# Fitting a nanobody to the helical surface of a DUF2551 protein

A surface that mixes charged side chains with small nonpolar patches poses two problems for a binder. It has to cover the exposed carbon, and it has to leave the neighboring charges with either water or a hydrogen-bond partner. The target here, a DUF2551 domain-containing protein from Euryarchaeota, offered such a site: mostly helical, with alanines set among acidic and basic residues.

Target sequence: MRSPHEIKAVIEGRLRMYLSRDQTGVRHAMLKLFLKIKTLTIAKICELLNRRFKISYHSVAAMVGIIASRIGILHVMKNKEGTHSVYQIKEQYADLVAGIVGAV

Starting nanobody (VHH): EVQLVESGGGLVQAGGSLRLSCAASGFTFSDYTMYWYRQAPGKQRVVVASISIIGTTTYSNSVKGRFTISRDNAKNTVYLQMNSLKPEDTAVYYCARLQHSTGTFRWHWGQGTQVTVSS

Predicted structure:
């Protein structure tokens, strides 16, 4: 059974690999959104990212899926009406993410 | 209660070296990225170096190649080795840890240690 420290170390490795392939800066920008905004929908992320990037809704959804499941740093929830997913960074990893993306 | 206590500051001639230490308590030290910041007279507090939970380091451009951050998780201590010191390195140096709480960030700072580099 992995300790919290060991899990956090695995997550750091995943984050650094993910960001090492960020040719446009969009991956960094997305992670910074999760640090600044408590809850986000795919639609809202797409809106905010398109101020700087040309990125489709489908690509944003795929990126969020990777961050939530492969990296493992997001809670996935439903809105109050149960009609769509909302995403929130897991509190125990937020300071790790902030350090890695340079949001300090 | 989170406590960060810096030591090792002082007066040194340009070209000299100092080693700063920061003793941490009140949290699980090994789970946090640790930072050194500095604040020169009349200026904003700015990041100097960081070290992650897996030992990955970052440095500001002004200190790269001269300063080395390290950590000892067994002693709950982060270090800053400062070599080839310049008068522009004169500042109060702060050890820091970032805390995320309810969608916001809070810095925990030490009291700082003065470094003065004479020409």
């Amino acid at each position: 059974m992995r300790s919290p420290h060991e899990i956090k170390a695995v997550i750091e490795g995943r984050l650094r690999m993910y960001l090492s392939r960020d040719q446009t800066g969009v991956r960094h920008a997305m992670l910074k959104l999760f640090l600044k905004i408590k809850t986000l929908t795919i639609a809202k992320i797409c809106e905010l990212l398109n101020r700087r990037f040309k990125i489709s809704y489908h690509s944003v959804a795929a990126m969020v899926g990777i961050i939530a499941s492969r990296i493992g740093i997001l809670h996935v929830m439903k809105n109050k009406e149960g009609t769509h997913s909302v995403y929130q960074i897991k509190e125990q990893y937020a300071d790790l993410v902030a350090g890695i993306v340079g949001a300090v | 209660e989170v406590q960060l206590v810096e030591s090792g500051g002082g007066l040194v001639q340009a070209g000299g070296s100092l080693r700063l230490s920061c003793a941490a308590s009140g949290f699980t030290f090994s789970d946090y990225t640790m930072y050194w910041y500095r604040q020169a007279p009349g200026k904003q507090r700015v990041v100097v170096a960081s070290i992650s939970i897996i030992g990955t380091t970052t440095y500001s451009n002004s200190v790269k190649g001269r300063f080395t951050i390290s950590r000892d998780n067994a002693k709950n201590t982060v270090y800053l080795q400062m070599n080839s010191l310049k008068p522009e390195d004169t500042a109060v140096y702060y050890c820091a840890r970032l805390q995320h709480s309810t969608g916001t960030f809070r810095w925990h700072w030490g009291q700082g240690t003065q470094v003065t580099v004479s020409s």

All structures and binding effects described here were predicted by computation, and none was measured in an experiment. Residues are numbered sequentially along each chain, without an antibody numbering scheme.

In the starting model, the nanobody's first binding loop, CDR1, met target H5, K8 and D95. CDR2 lay around target A9, E12 and R16, while CDR3 covered target L35, A94, A98 and V104. Each step mutated the running best nanobody and was judged against it.

## Step 1: D31A + L98H

The pair D31A + L98H ranked worse than the starting design, which remained the running best. In CDR1, D31 had hydrogen-bonded to target H5 and made a backbone hydrogen bond with target K8. In CDR3, L98 had rested on target A98. The variant could not be placed reliably. Alanine lacks a hydrogen-bonding side chain and histidine is more polar than leucine, so either mutation could have been responsible.

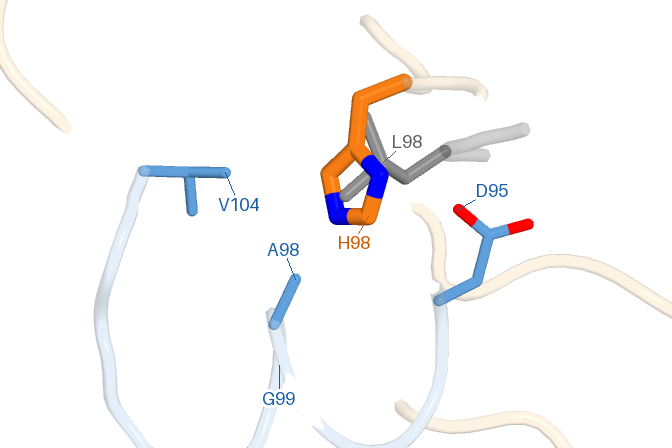
L98H near target D95, A98 and V104, with the old side chain in gray, the new one in orange and target residues in blue. Here and below, any dashes link polar atoms that lie close in one sampled model; the discussion ignores those that don't recur across predictions.

## Step 2: S52R

S52R, in CDR2, was disfavored by the calculation and set aside. The serine had formed a hydrogen bond with target E12, and no dependable pose emerged with arginine. A positive charge beside glutamate looks attractive, but a salt bridge needs suitable geometry. Arginine was probably too long for a gap that a short hydroxyl had spanned.

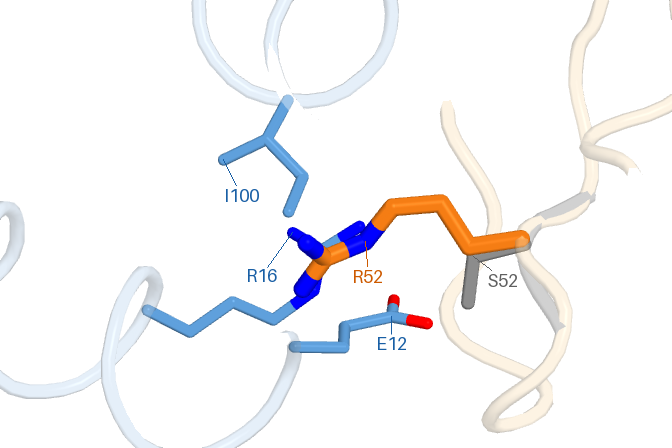
S52R laid onto the earlier design's pose, beside target E12, R16 and I100.

## Step 3: L98F + H100F

With L98F + H100F, the nanobody ranked far better and became the running best. Within CDR3, F98 kept the contact with target A98 and added V104. Where H100 had touched only target A94, F100 also lay against E91 and D95. Phenyl rings can cover both small nonpolar residues and the carbon stems of acidic ones, a plausible source of the gain, although this step could not divide the credit.

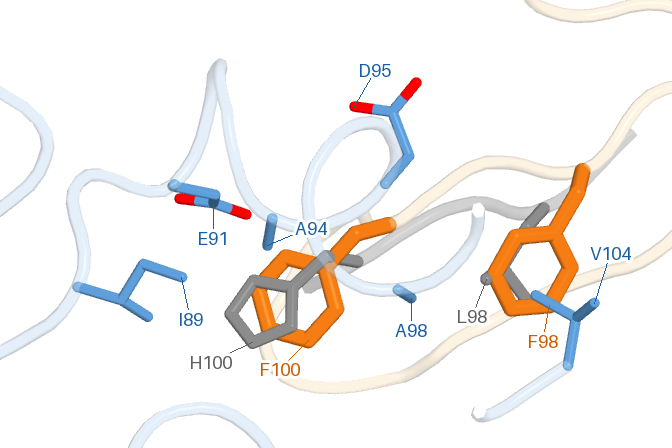
L98F and H100F with target I89, E91, A94, D95, A98 and V104.

## Step 4: S52Y

S52Y was predicted to be very harmful and was dropped. A bulky ring replaced the serine that had bonded to target E12, and the binding arrangement became uncertain. Tyrosine also carries a hydroxyl, but holds it much farther from the backbone. Together with the arginine result, this suggested that the position had little spare room.

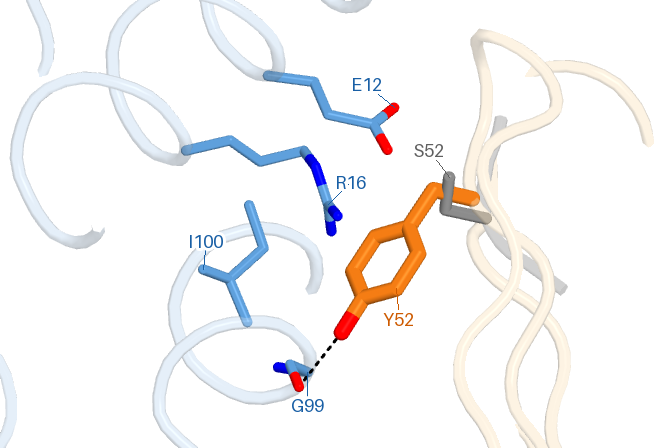
S52Y with target E12, R16, G99 and I100.

## Step 5: S30T + F100Y

S30T + F100Y came out about level with the running best, which was retained. In CDR1, T30 preserved the backbone hydrogen bond to target H5 and added packing against that residue. In CDR3, Y100 stayed on target E91 and A94 but no longer met D95. The two effects may each have been small, or they may have canceled.

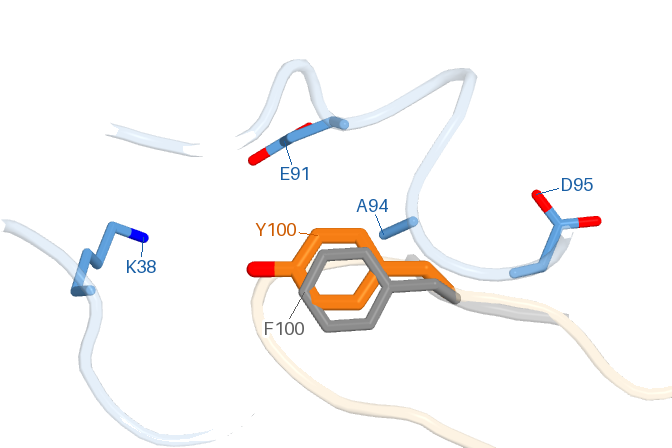
F100Y with target K38, E91, A94 and D95.

## Step 6: I54Y

The CDR2 mutation I54Y was far inferior by the score and was not kept. Isoleucine had sat against target A9 and E12, with a backbone hydrogen bond to the latter. The tyrosine variant had no trustworthy pose. Its longer, rigid side chain may have pushed the loop off the helix, disturbing both the packing and the bond.

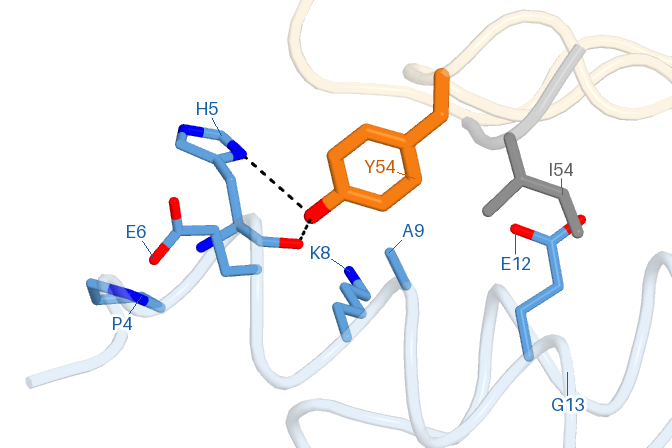
I54Y with target residues including H5, K8, A9, E12 and G13.

## Step 7: S30I

S30I was predicted to be helpful, and it joined F98 and F100 in the running best. Serine had offered only a backbone hydrogen bond to target H5, whereas isoleucine kept that bond and also leaned against the histidine. A branched hydrocarbon can cover part of an imidazole ring, which may explain the benefit. Elsewhere, binder F98 picked up a contact with target D95.

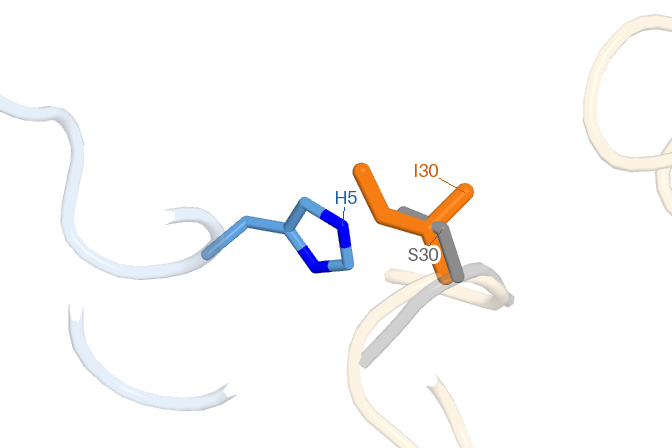
S30I beside target H5.

## Step 8: I54K

I54K ranked far worse, leaving the running best unchanged. The isoleucine's contacts with target A9 and E12 gave way to an unresolved binding mode. Lysine could in principle pair with the glutamate, but it is flexible and costly to remove from water. Considered alongside tyrosine, it pointed to a preference for compact, nonpolar packing here.

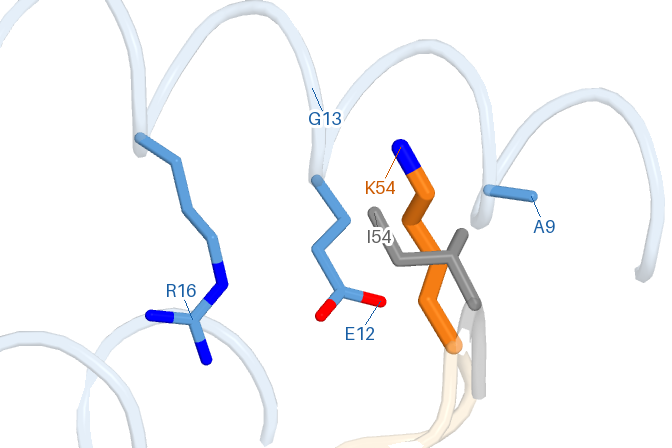
I54K with target A9, E12, G13 and R16.

## Step 9: S52L + F98Y

The calculation strongly disfavored S52L + F98Y, and neither mutation was carried forward. S52 had bonded to target E12, and F98 had covered target D95, A98 and V104. Their replacements could not be located with confidence. Leucine removed a hydroxyl and added bulk, in keeping with the earlier losses at position 52, but the new hydroxyl at position 98 may also have contributed.

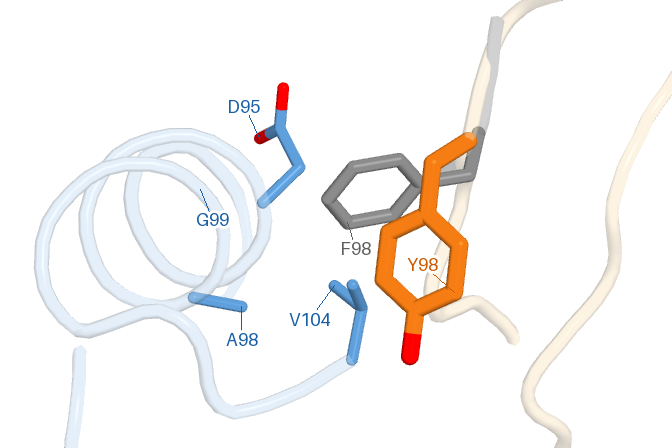
F98Y laid onto the earlier design's pose, near target D95, A98, G99 and V104.

## Step 10: I30T + S101T

I30T + S101T was inferior by the score, so the running best stood. T30 held the backbone hydrogen bond to target H5 but lacked isoleucine's packing. In CDR3, S101 had only grazed target E91, and T101 found no consistent partner. Poorer coverage of the histidine would fit the result, although threonine had reached it in step 5 and an effect of S101T could not be excluded.

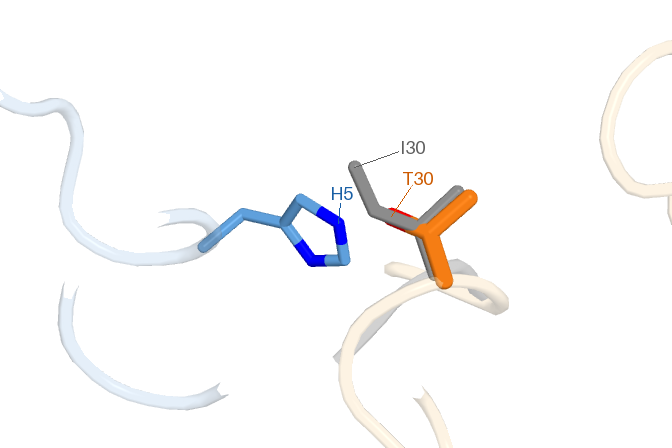
I30T beside target H5.

## Step 11: I53L

I53L, in CDR2, was predicted to be harmless, but offered no advantage and was not adopted. Isoleucine had contacted target K8 and A9 and made a backbone hydrogen bond to E12. Leucine instead lay against target H5, K8 and E12, without that bond. These equally sized hydrocarbons seemed to supply different contacts of similar worth.

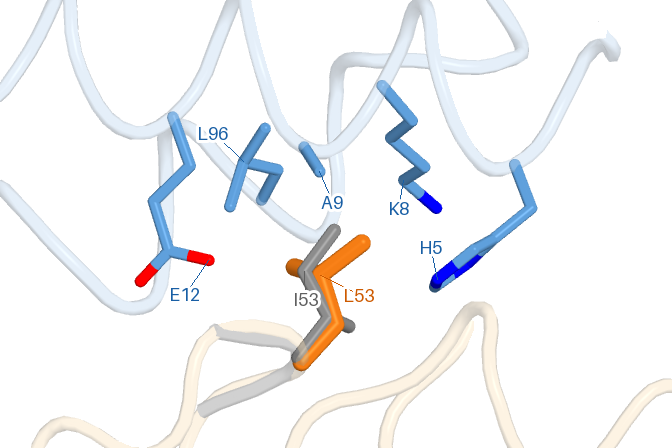
I53L with target H5, K8, A9, E12 and L96.

## Step 12: F98L

F98L, a return to the starting residue, ranked better and gave a new running best that retained I30 and F100. Phenylalanine had touched target D95, A98 and V104, while leucine touched only D95 and V104, so the contacts did not explain the improvement. The result did suggest that H100F had driven the gain in step 3, though that mutation was never tested alone on the starting design.

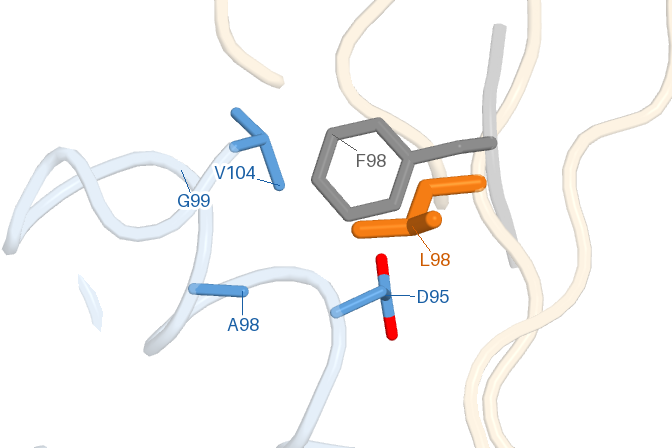
F98L with target D95, A98, G99 and V104.

## Step 13: T102A

T102A left the ranking essentially unchanged, and threonine stayed in the running best. With either residue, this CDR3 position made a backbone hydrogen bond to target E91. A bond made by the main chain can survive the trimming of a side chain, which probably explains the tolerance.

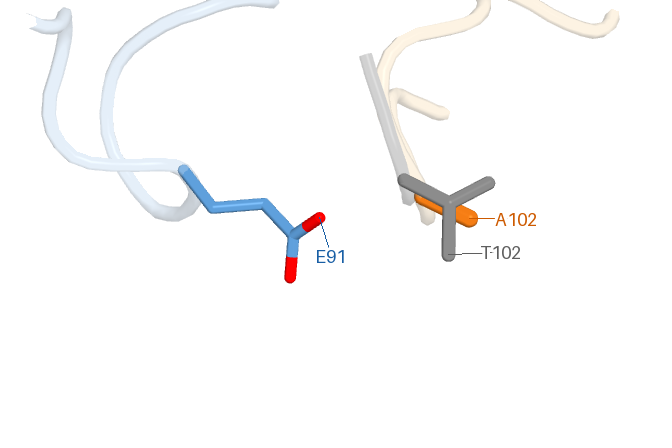
T102A beside target E91.

## Step 14: D31R + F105Y

Together, D31R + F105Y ranked far worse and were discarded. D31 had packed against target H5 and hydrogen-bonded to it, besides its backbone bond with target K8. In CDR3, F105 had covered target L35, A94 and A98. The variant yielded no reliable complex. Arginine brought positive charge near a target lysine, and tyrosine brought a hydroxyl to a nonpolar patch. Either or both could have been costly.

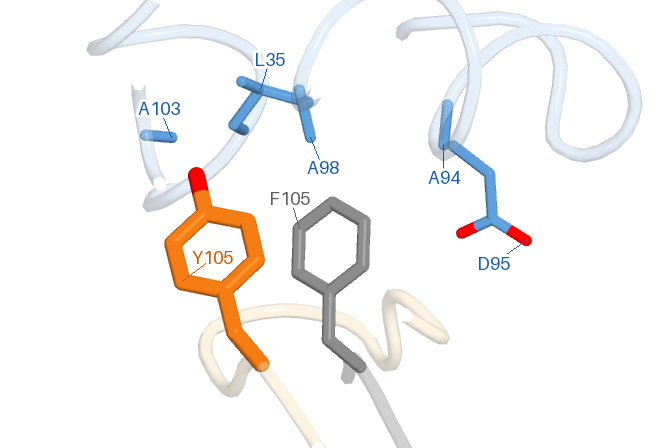
F105Y with target L35, A94, D95, A98 and A103.

## Step 15: F100Y

On its own, F100Y was neutral by the score, and the running best kept phenylalanine. Tyrosine preserved the contacts with target E91 and A94 and extended to I89, on a target strand. Meanwhile, binder D31 lost its packing against target H5. In agreement with step 5, the shared ring appeared to matter more than the hydroxyl.

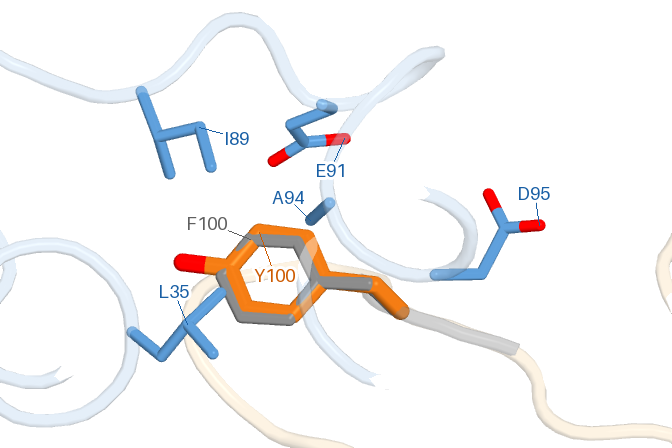
F100Y with target L35, I89, E91, A94 and D95.

## Step 16: L98K

L98K was strongly disfavored by the calculation and went no further. Leucine had rested against target D95 and V104, whereas the lysine variant had no well-defined placement. Partly burying a charge next to valine probably cost more than any pairing with the aspartate could repay.

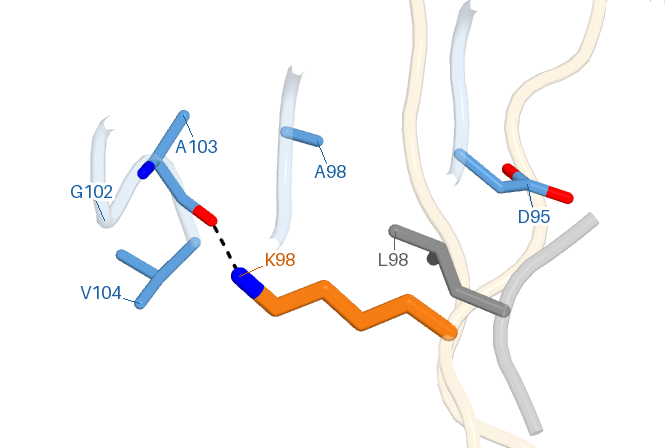
L98K with target D95, A98, G102, A103 and V104.

## Step 17: I53L

I53L, now tested with leucine at position 98, ranked about the same as the running best and was not taken up. Isoleucine's contacts with target K8 and A9 were exchanged for leucine's with target H5, K8 and E12. Seeing this in a second background strengthened the inference that either shape could fit.

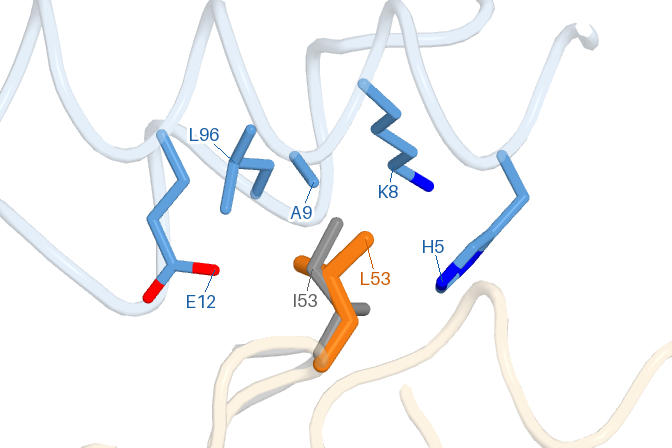
I53L beside target H5, K8, A9, E12 and L96.

## The resulting design: S30I + H100F

The best design overall came from step 12. It differed from the start only by S30I + H100F, ranked far better than the start, and had a confidently predicted interface.

Final sequence: EVQLVESGGGLVQAGGSLRLSCAASGFTFIDYTMYWYRQAPGKQRVVVASISIIGTTTYSNSVKGRFTISRDNAKNTVYLQMNSLKPEDTAVYYCARLQFSTGTFRWHWGQGTQVTVSS

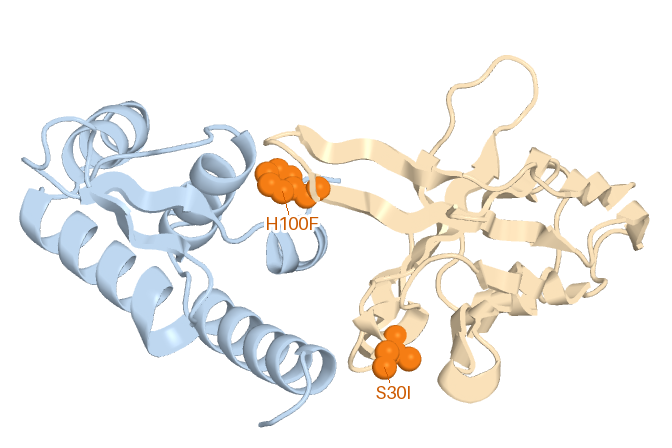
The whole final complex, with the target in pale blue, the binder in pale orange and the side chains of S30I and H100F as orange spheres.

## What this target wants from a binder

In CDR3, the predictions favored nonpolar coverage: phenylalanine or tyrosine at position 100 over target E91 and A94, and leucine in preference to phenylalanine at position 98, against target D95 and V104. Binder F105 covered target L35, A94 and A98, but was only mutated as part of a pair. Binder Y35 and W107 also met target V104 and were never varied.

In CDR1, the predictions favored isoleucine at position 30 against target H5. The hydrogen-bonding D31 beside it seemed worth keeping, although that evidence also came from paired mutations. In CDR2, they favored a small hydrogen-bond donor, serine, at position 52 facing target E12, followed by isoleucine or leucine at 53 and isoleucine at 54.

The changes to avoid were bulk at position 52, tyrosine at 54, and long, positively charged side chains at 52, 54 or 98, even though each lay near an acidic target residue. Despite the charges on this surface, the predictions favored well-fitted nonpolar side chains around the existing hydrogen bonds.